# Fitting a nanobody to the aromatic and charged surface of Bem1

How can one binder cover a patch of exposed aromatic rings and also satisfy a neighboring loop that mixes acids with a lysine? Rings invite nonpolar contact, while a charge placed to attract one loop residue may repel the next. This is the problem posed by our site on Bud emergence protein 1 (Bem1), a yeast protein. Structures and outcomes here all come from computation, with no affinity measured.

Target sequence: GPLGSLYAIVLYDFKAEKADELTTYVGENLFICAHHNCEWFIAKPIGRLGGPGLVPVGFVSIIDIATGYATGNDVIEDIKSVNLPTVQEWKSNIARYKASNISLGSVE

Starting nanobody: DVQLQESGGGLVQAGGSLRLSCAASGSTSRIYRVGWWRQAPGKEREFVARITTAGDTRLADSVKGRFTISIDSAENTLALQMNRLKPEDTAVYYCFARGPSKYWGQGTQVTVSS

Numbering runs sequentially along each chain, rather than by an antibody scheme. The target offers a nonpolar surface around Tyr12, Phe14, Trp40, Leu54, Pro56 and Phe59, edged by His36, Glu39 and Gly58, and a charged loop bearing Glu17, Lys18, Asp20 and Glu21.

The binder's CDR1 lays Arg30 and Tyr32 on the nonpolar surface and pairs Arg33 with the target's Glu17. CDR2 spans the charged loop and the target's Trp40, while CDR3 contributes Pro100. Every mutation is in the binder, and each trial is compared with the template, the best design up to that point.

## CDR2 and the aromatic patch

Q: What happens when CDR2 receives T52D and A54K?

A: The design ranks far higher. Binder Ala54 touched the target's Trp40 and hydrogen-bonded through its backbone to His36. Lys54 lacks that bond here, but lies along the target's His36, Trp40 and Leu54 and forms a salt bridge with Glu21, as binder Arg33 now does too. Lysine plausibly suits this spot because its charge tips a long nonpolar stem. Asp52 trades threonine's slight contact with Trp40 for a place near the like-charged Glu21, so its contribution is unclear. Both mutations enter the template.

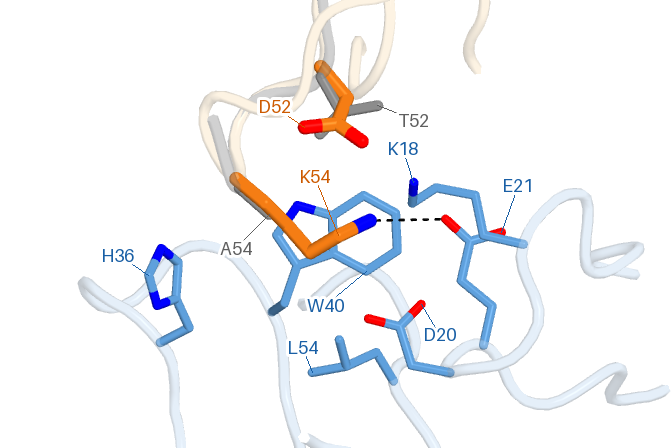
T52D and A54K near the target's Glu21, His36, Trp40 and Leu54, with old side chains gray, new ones orange and target residues blue. Here and below, any dashes link polar atoms that lie close in one sampled model; some don't hold up in repeat predictions, and the text doesn't count them.

Q: How does Y32F in CDR1 fare with P100E in CDR3?

A: The predicted effect is strongly negative. Phe32 keeps tyrosine's contacts with the target's Phe14, Trp40, Pro56 and Phe59. Pro100 rested on the target's Tyr12 and Phe59, but Glu100 retains only Tyr12. The binder also shifts, and its Arg30 loses a hydrogen bond to the target's Gly58 backbone. A flexible acid may be a poor substitute for proline against aromatic rings.

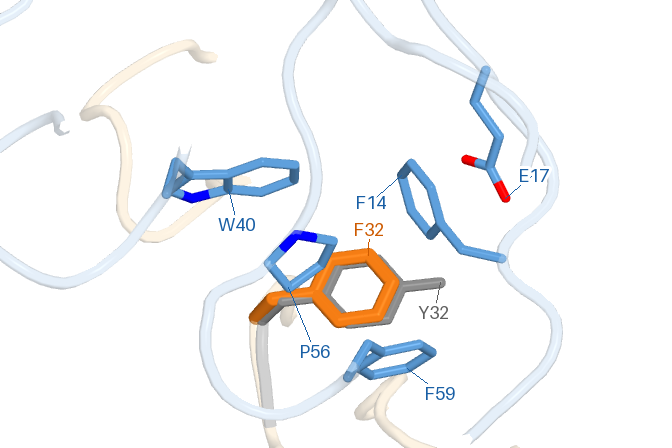
Y32F among the target's Phe14, Trp40, Pro56 and Phe59.

Q: What about R50L and K54F, both in CDR2?

A: This pair ranks far lower, and the model cannot place the binder reliably. Neither hydrophobic replacement can recreate the salt bridges from Arg50 to the target's Glu17 and from Lys54 to Glu21. Their loss is a likely cause, though without a dependable structure it remains a guess.

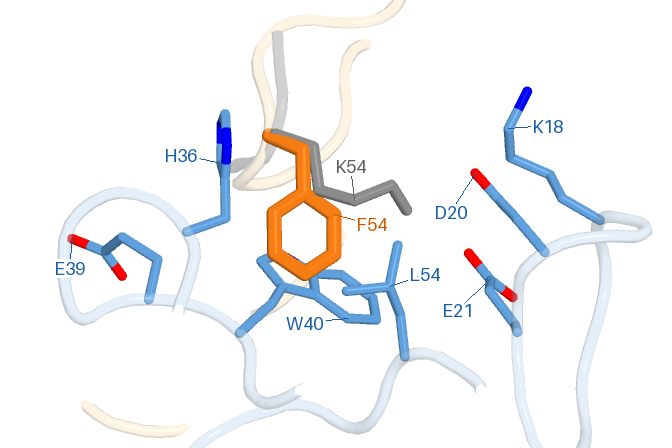
K54F laid onto the template's pose, near the target's Glu21, His36 and Trp40.

## The Tyr12 edge and the charged loop

Q: What follows from R30L in CDR1 with K54A in CDR2?

A: The variant outperforms the template in silico. Leu30 keeps arginine's contact with the target's Tyr12 and Gly58, without the hydrogen bond. Ala54 gives up the Glu21 salt bridge but regains its backbone bond to the target's His36. Binder Asp52 now pairs with the target's Lys18, while Arg33 nears that same positive charge and Arg50 releases Glu17. Leucine may suit the nonpolar edge better, though its effect is not isolated. Both mutations are carried forward.

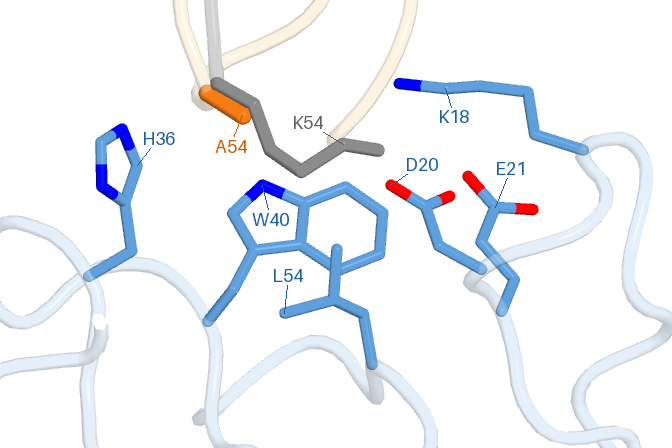
K54A near the target's Glu21, His36, Trp40 and Leu54.

Q: And if we make A54K together with R58D, on the flank of CDR2?

A: The change is expected to help. Lys54 recovers the target's Glu21, His36 and Leu54, this time keeping the backbone bond to His36. Binder Arg58 had no lasting partner, whereas Asp58 forms a salt bridge with the target's Lys18. Binder Arg50 regains Glu17 and replaces Arg33 as the positive charge near Lys18. Better charge matching is a reasonable explanation. The template now carries Leu30, Asp52, Lys54 and Asp58.

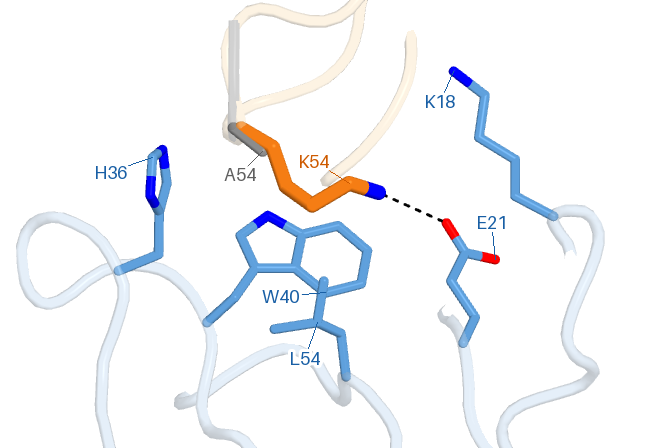
A54K beside the target's Lys18, Glu21, His36, Trp40 and Leu54.

## Around the target's Trp40 and Lys18

Q: What does Y32F do alongside K54A?

A: The design ranks lower. Phe32 again keeps tyrosine's neighbors, but Ala54 holds only the target's His36, losing Glu21, Trp40 and Leu54. New contacts from binder Asp52 to Trp40 and from Arg98 to Glu17 apparently do not compensate. Alanine has already appeared here in an improved design, so the missing tyrosine hydroxyl may matter too, although no contact shows why.

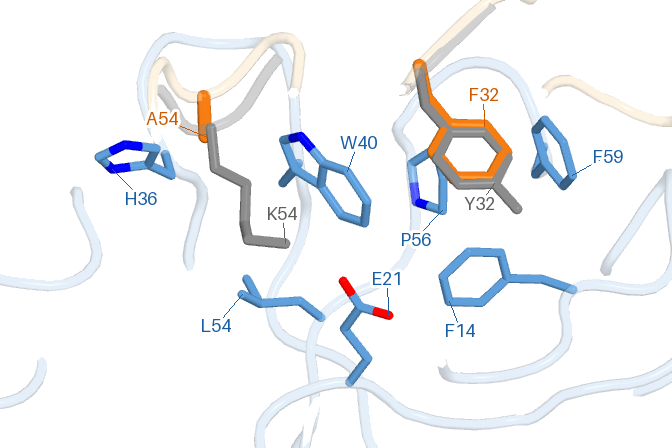
Y32F and K54A with the target's Phe14, Glu21, His36, Trp40 and Phe59.

Q: How do K54L and D58L fare in CDR2?

A: Their predicted effect is negative. Binder Leu54 still touches the target's His36 and Trp40, but loses Glu21, the target's Leu54 and the backbone bond. Leu58 finds no stable partner where aspartate had Lys18. Some repulsions ease, though binder Arg33 approaches Lys18. Nonpolar contact alone seems insufficient to replace these salt bridges.

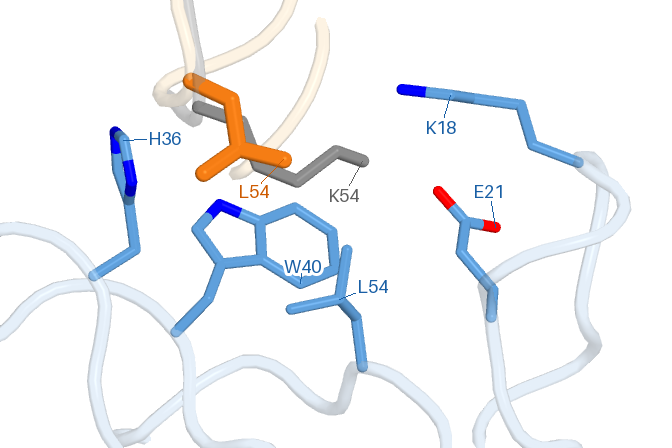
K54L near the target's Glu21, His36, Trp40 and Leu54.

Q: Suppose we introduce L30F and R50W?

A: The variant underperforms by a wide margin in silico. Phe30 meets the target's Tyr12 and Gly58, just as leucine did. Trp50 abandons arginine's salt bridge with Glu17 and leans on the target's Lys18, which loses its pairing with binder Asp56 and Asp58. The bulky ring may be disrupting the surrounding charge network.

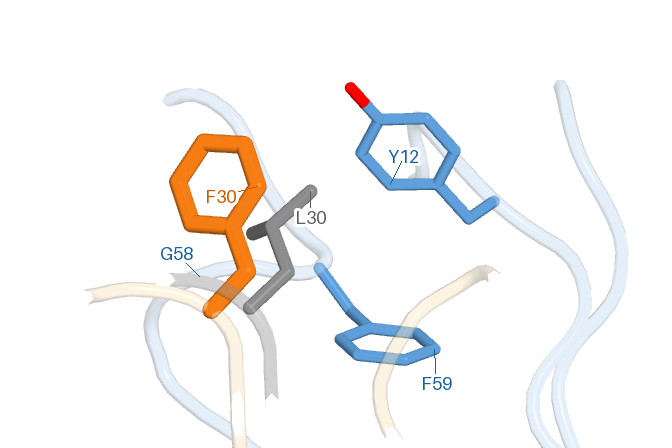
L30F against the target's Tyr12, Gly58 and Phe59.

Q: What comes of Y32A with K54L?

A: They are expected to hurt severely, and no trustworthy complex emerges. Alanine cannot fill the space that tyrosine occupied among the target's Phe14, Trp40, Pro56 and Phe59. Since K54L allowed a defined pose in its earlier pairing, suspicion falls mainly on the lost ring.

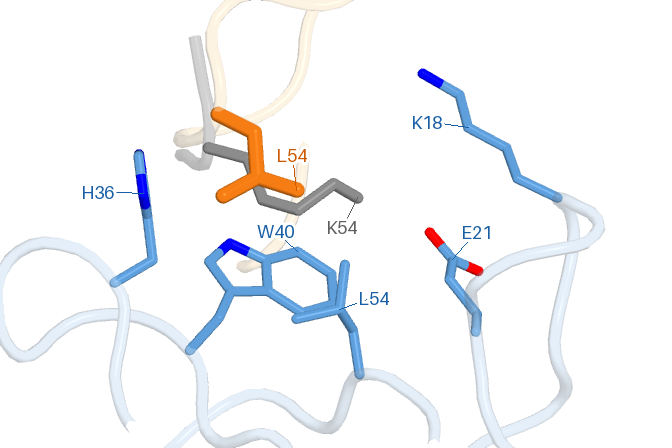
K54L with the target's Lys18, Glu21, His36 and Trp40.

## CDR1 and the target's glutamates

Q: Within CDR1, what is the effect of L30F and R33H?

A: The design ranks much lower. Arg33 formed salt bridges with the target's Glu17 and Glu21, while the shorter, mostly neutral histidine only grazes Glu17. Phe30 keeps the target's Gly58 but loses Tyr12. Binder Lys54 also loses its backbone bond to His36, and Asp56 its salt bridge to Lys18. Position 33 probably needs both reach and charge.

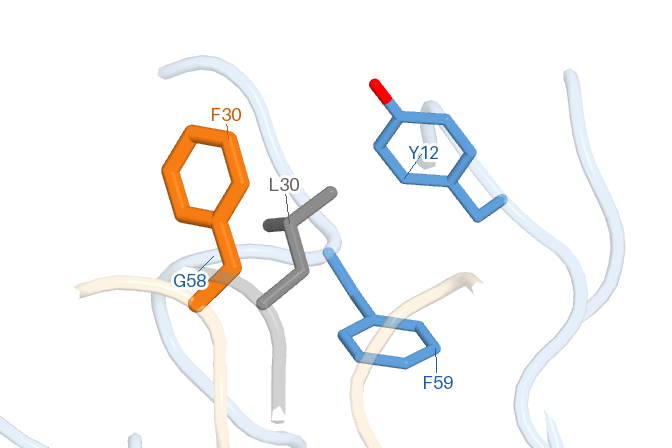
L30F beside the target's Tyr12, Gly58 and Phe59.

Q: How does R33S behave with K54V?

A: The predicted effect is sharply negative, and the binding arrangement becomes uncertain. Arg33 and Lys54 were the binder's salt-bridge partners for the target's Glu21, and Arg33 also held Glu17. Short, neutral serine and valine presumably cannot do that work.

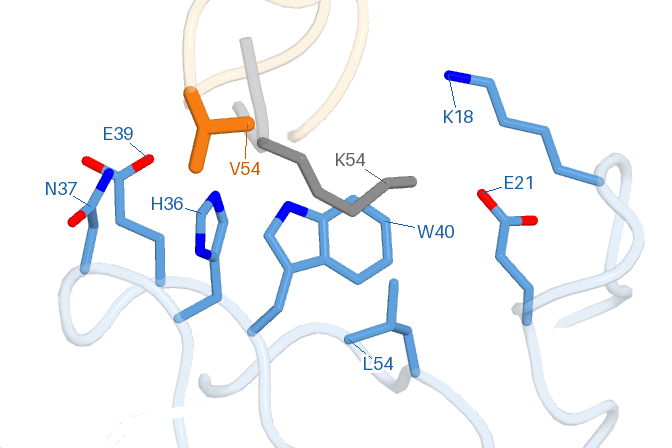
K54V near the target's Glu21, His36, Glu39 and Trp40.

Q: What if we combine R33W and P100Y?

A: The pair underperforms heavily in silico, with no reliable placement on the target. Tryptophan offers bulk but no charge to the target's Glu17 and Glu21. Tyrosine replaces a compact proline against the target's Tyr12 and Phe59 and might crowd them. Either could be responsible.

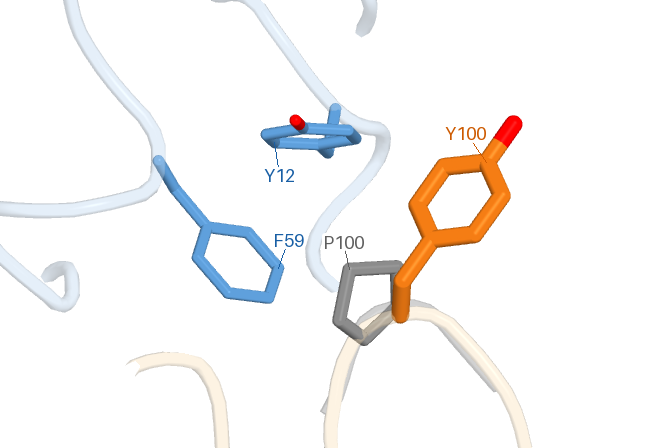
P100Y laid onto the template's pose, beside the target's Tyr12 and Phe59.

Q: What about the adjacent mutations Y32S and R33L?

A: They rank far below the template, and the pose is again unresolved. Serine removes the ring from the target's aromatic patch, and leucine removes the charge facing its glutamates. CDR1 thus probably loses its hold on both parts of the site.

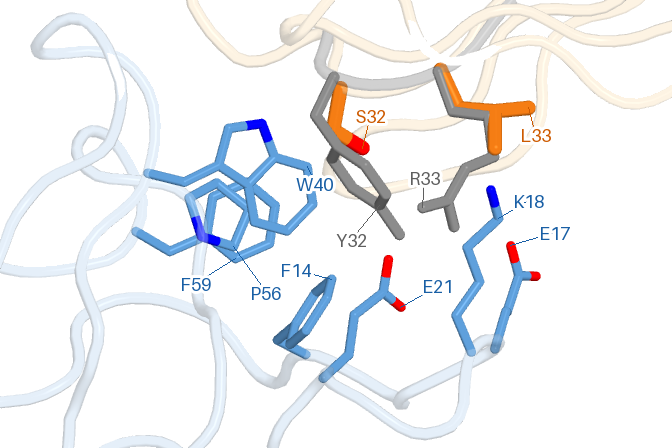
Y32S and R33L laid onto the template's pose, near the target's Phe14, Glu17, Glu21, Trp40 and Phe59.

## From Lys18 across to Phe59

Q: What happens with D56R in CDR2 and P100R in CDR3?

A: The combination is expected to hurt. Binder Asp56 paired with the target's Lys18 while sitting near the like-charged Asp20. Arg56 instead lies against Lys18 and forms salt bridges with Asp20 and Glu21. However, binder Lys54 loses Glu21, perhaps through competition, and Arg100 keeps the target's Tyr12 but loses Phe59. New salt bridges need not yield a net gain.

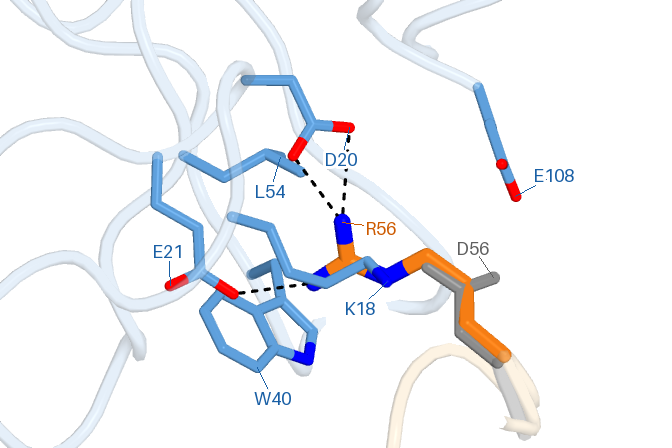
D56R among the target's Lys18, Asp20 and Glu21.

Q: How do D56Y and D58Q compare with the template?

A: They rank far lower. Both aspartates formed salt bridges with the target's Lys18. Tyr56 merely rests against it, and Gln58 makes no persistent contact. Although binder Lys54 gains a salt bridge to the target's Asp20, the result suggests that Lys18 is best met by negative charge.

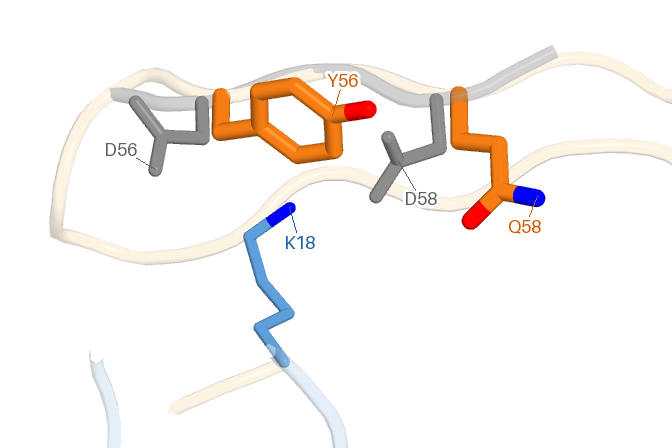
D56Y and D58Q beside the target's Lys18.

Q: What follows from T53I and K54L in CDR2?

A: The predicted effect is strongly negative, with no dependable pose. Thr53 touched the target's Glu39 and hydrogen-bonded to Trp40. Isoleucine has similar branching but no hydroxyl, and leucine cannot keep lysine's salt bridge to Glu21. Losing these polar contacts together may unseat the loop.

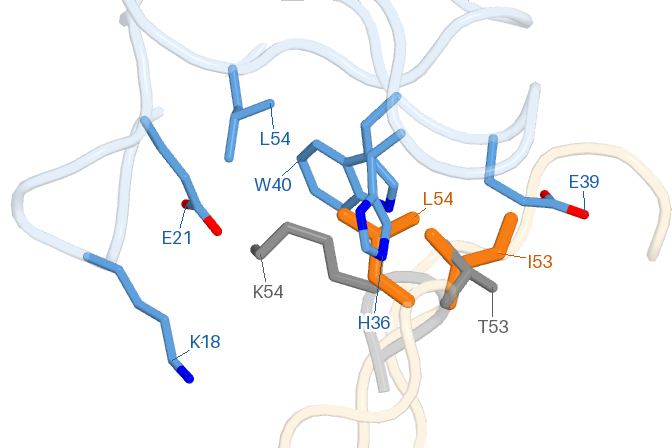
T53I and K54L laid onto the template's pose, near the target's Glu21, His36, Glu39 and Trp40.

Q: How does L30F fare with G99E in CDR3?

A: The variant falls far short of the template in silico. Phe30 exchanges the target's Tyr12 for Val57 while keeping Gly58. Glu99, like glycine, only brushes the target's Phe59. Farther away, binder Lys54 loses His36, and Asp56 touches Lys18 without a salt bridge. The local contacts do not readily explain so large a drop.

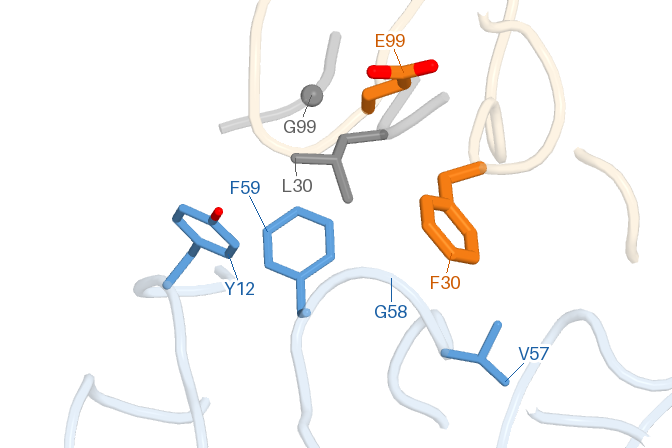
L30F and G99E near the target's Tyr12, Val57, Gly58 and Phe59.

Q: What is the effect of Y32F with T53P?

A: They are expected to hurt greatly. Phe32 preserves tyrosine's contacts, but Pro53 only skims the target's Glu39 and Trp40, without threonine's hydrogen bond. The salt bridges from binder Lys54 to Glu21 and Asp56 to Lys18 disappear too. Proline's rigid backbone may distort CDR2.

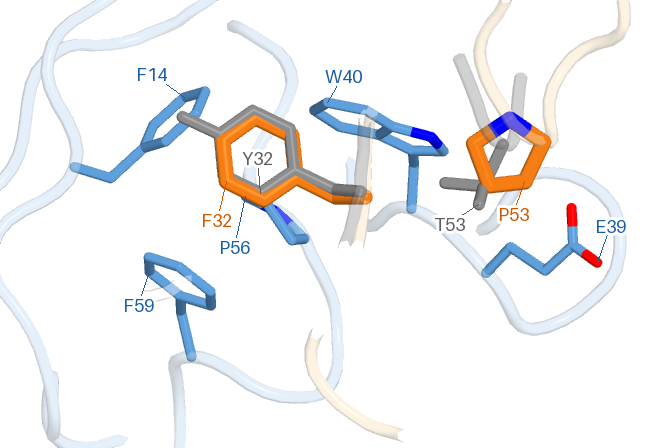
Y32F and T53P with the target's Phe14, Glu39, Trp40, Pro56 and Phe59.

## The whole interface

The best design comes from the fifth trial and carries R30L, T52D, A54K and R58D. It ranks far higher than the starting nanobody, and its interface is predicted with confidence.

Final sequence: DVQLQESGGGLVQAGGSLRLSCAASGSTSLIYRVGWWRQAPGKEREFVARIDTKGDTDLADSVKGRFTISIDSAENTLALQMNRLKPEDTAVYYCFARGPSKYWGQGTQVTVSS

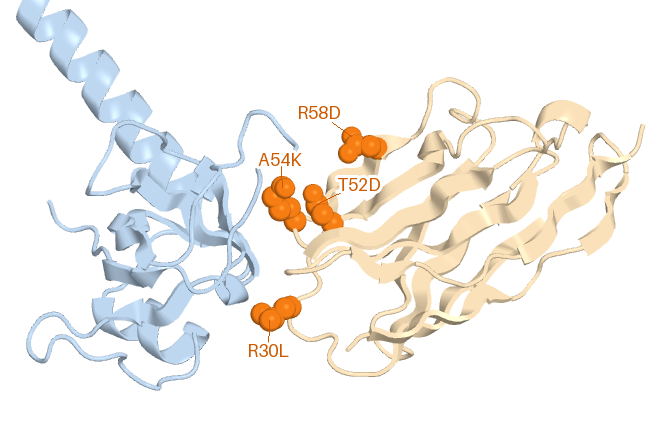
The final complex, with the target pale blue, the binder pale orange and the side chains that differ from the start as orange spheres.

What, then, does this target want? Every trial changes a pair of residues, so single-position preferences are inferences. On the nonpolar surface, the predictions favor binder Tyr32 at the center, with leucine at 30 and compact proline at 100 beside the target's Tyr12. Threonine at 53 supplies a hydrogen bond to the target's Trp40.

At the charged loop, they favor long positive side chains, Arg33, Arg50 and Lys54, facing the target's Glu17 and Glu21, and aspartates at 56 and 58 facing its Lys18. Lys54 also covers the target's His36, Trp40 and Leu54, though alanine is workable there in some settings. Asp52 is retained without a clear role of its own.

The predictions argue against shrinking Tyr32, placing phenylalanine at 30 or 32, replacing Thr53 or Pro100, and trading the paired charges for hydrophobic bulk. They favor a binder that covers the rings and gives the loop's acids and its lysine each a partner of opposite charge.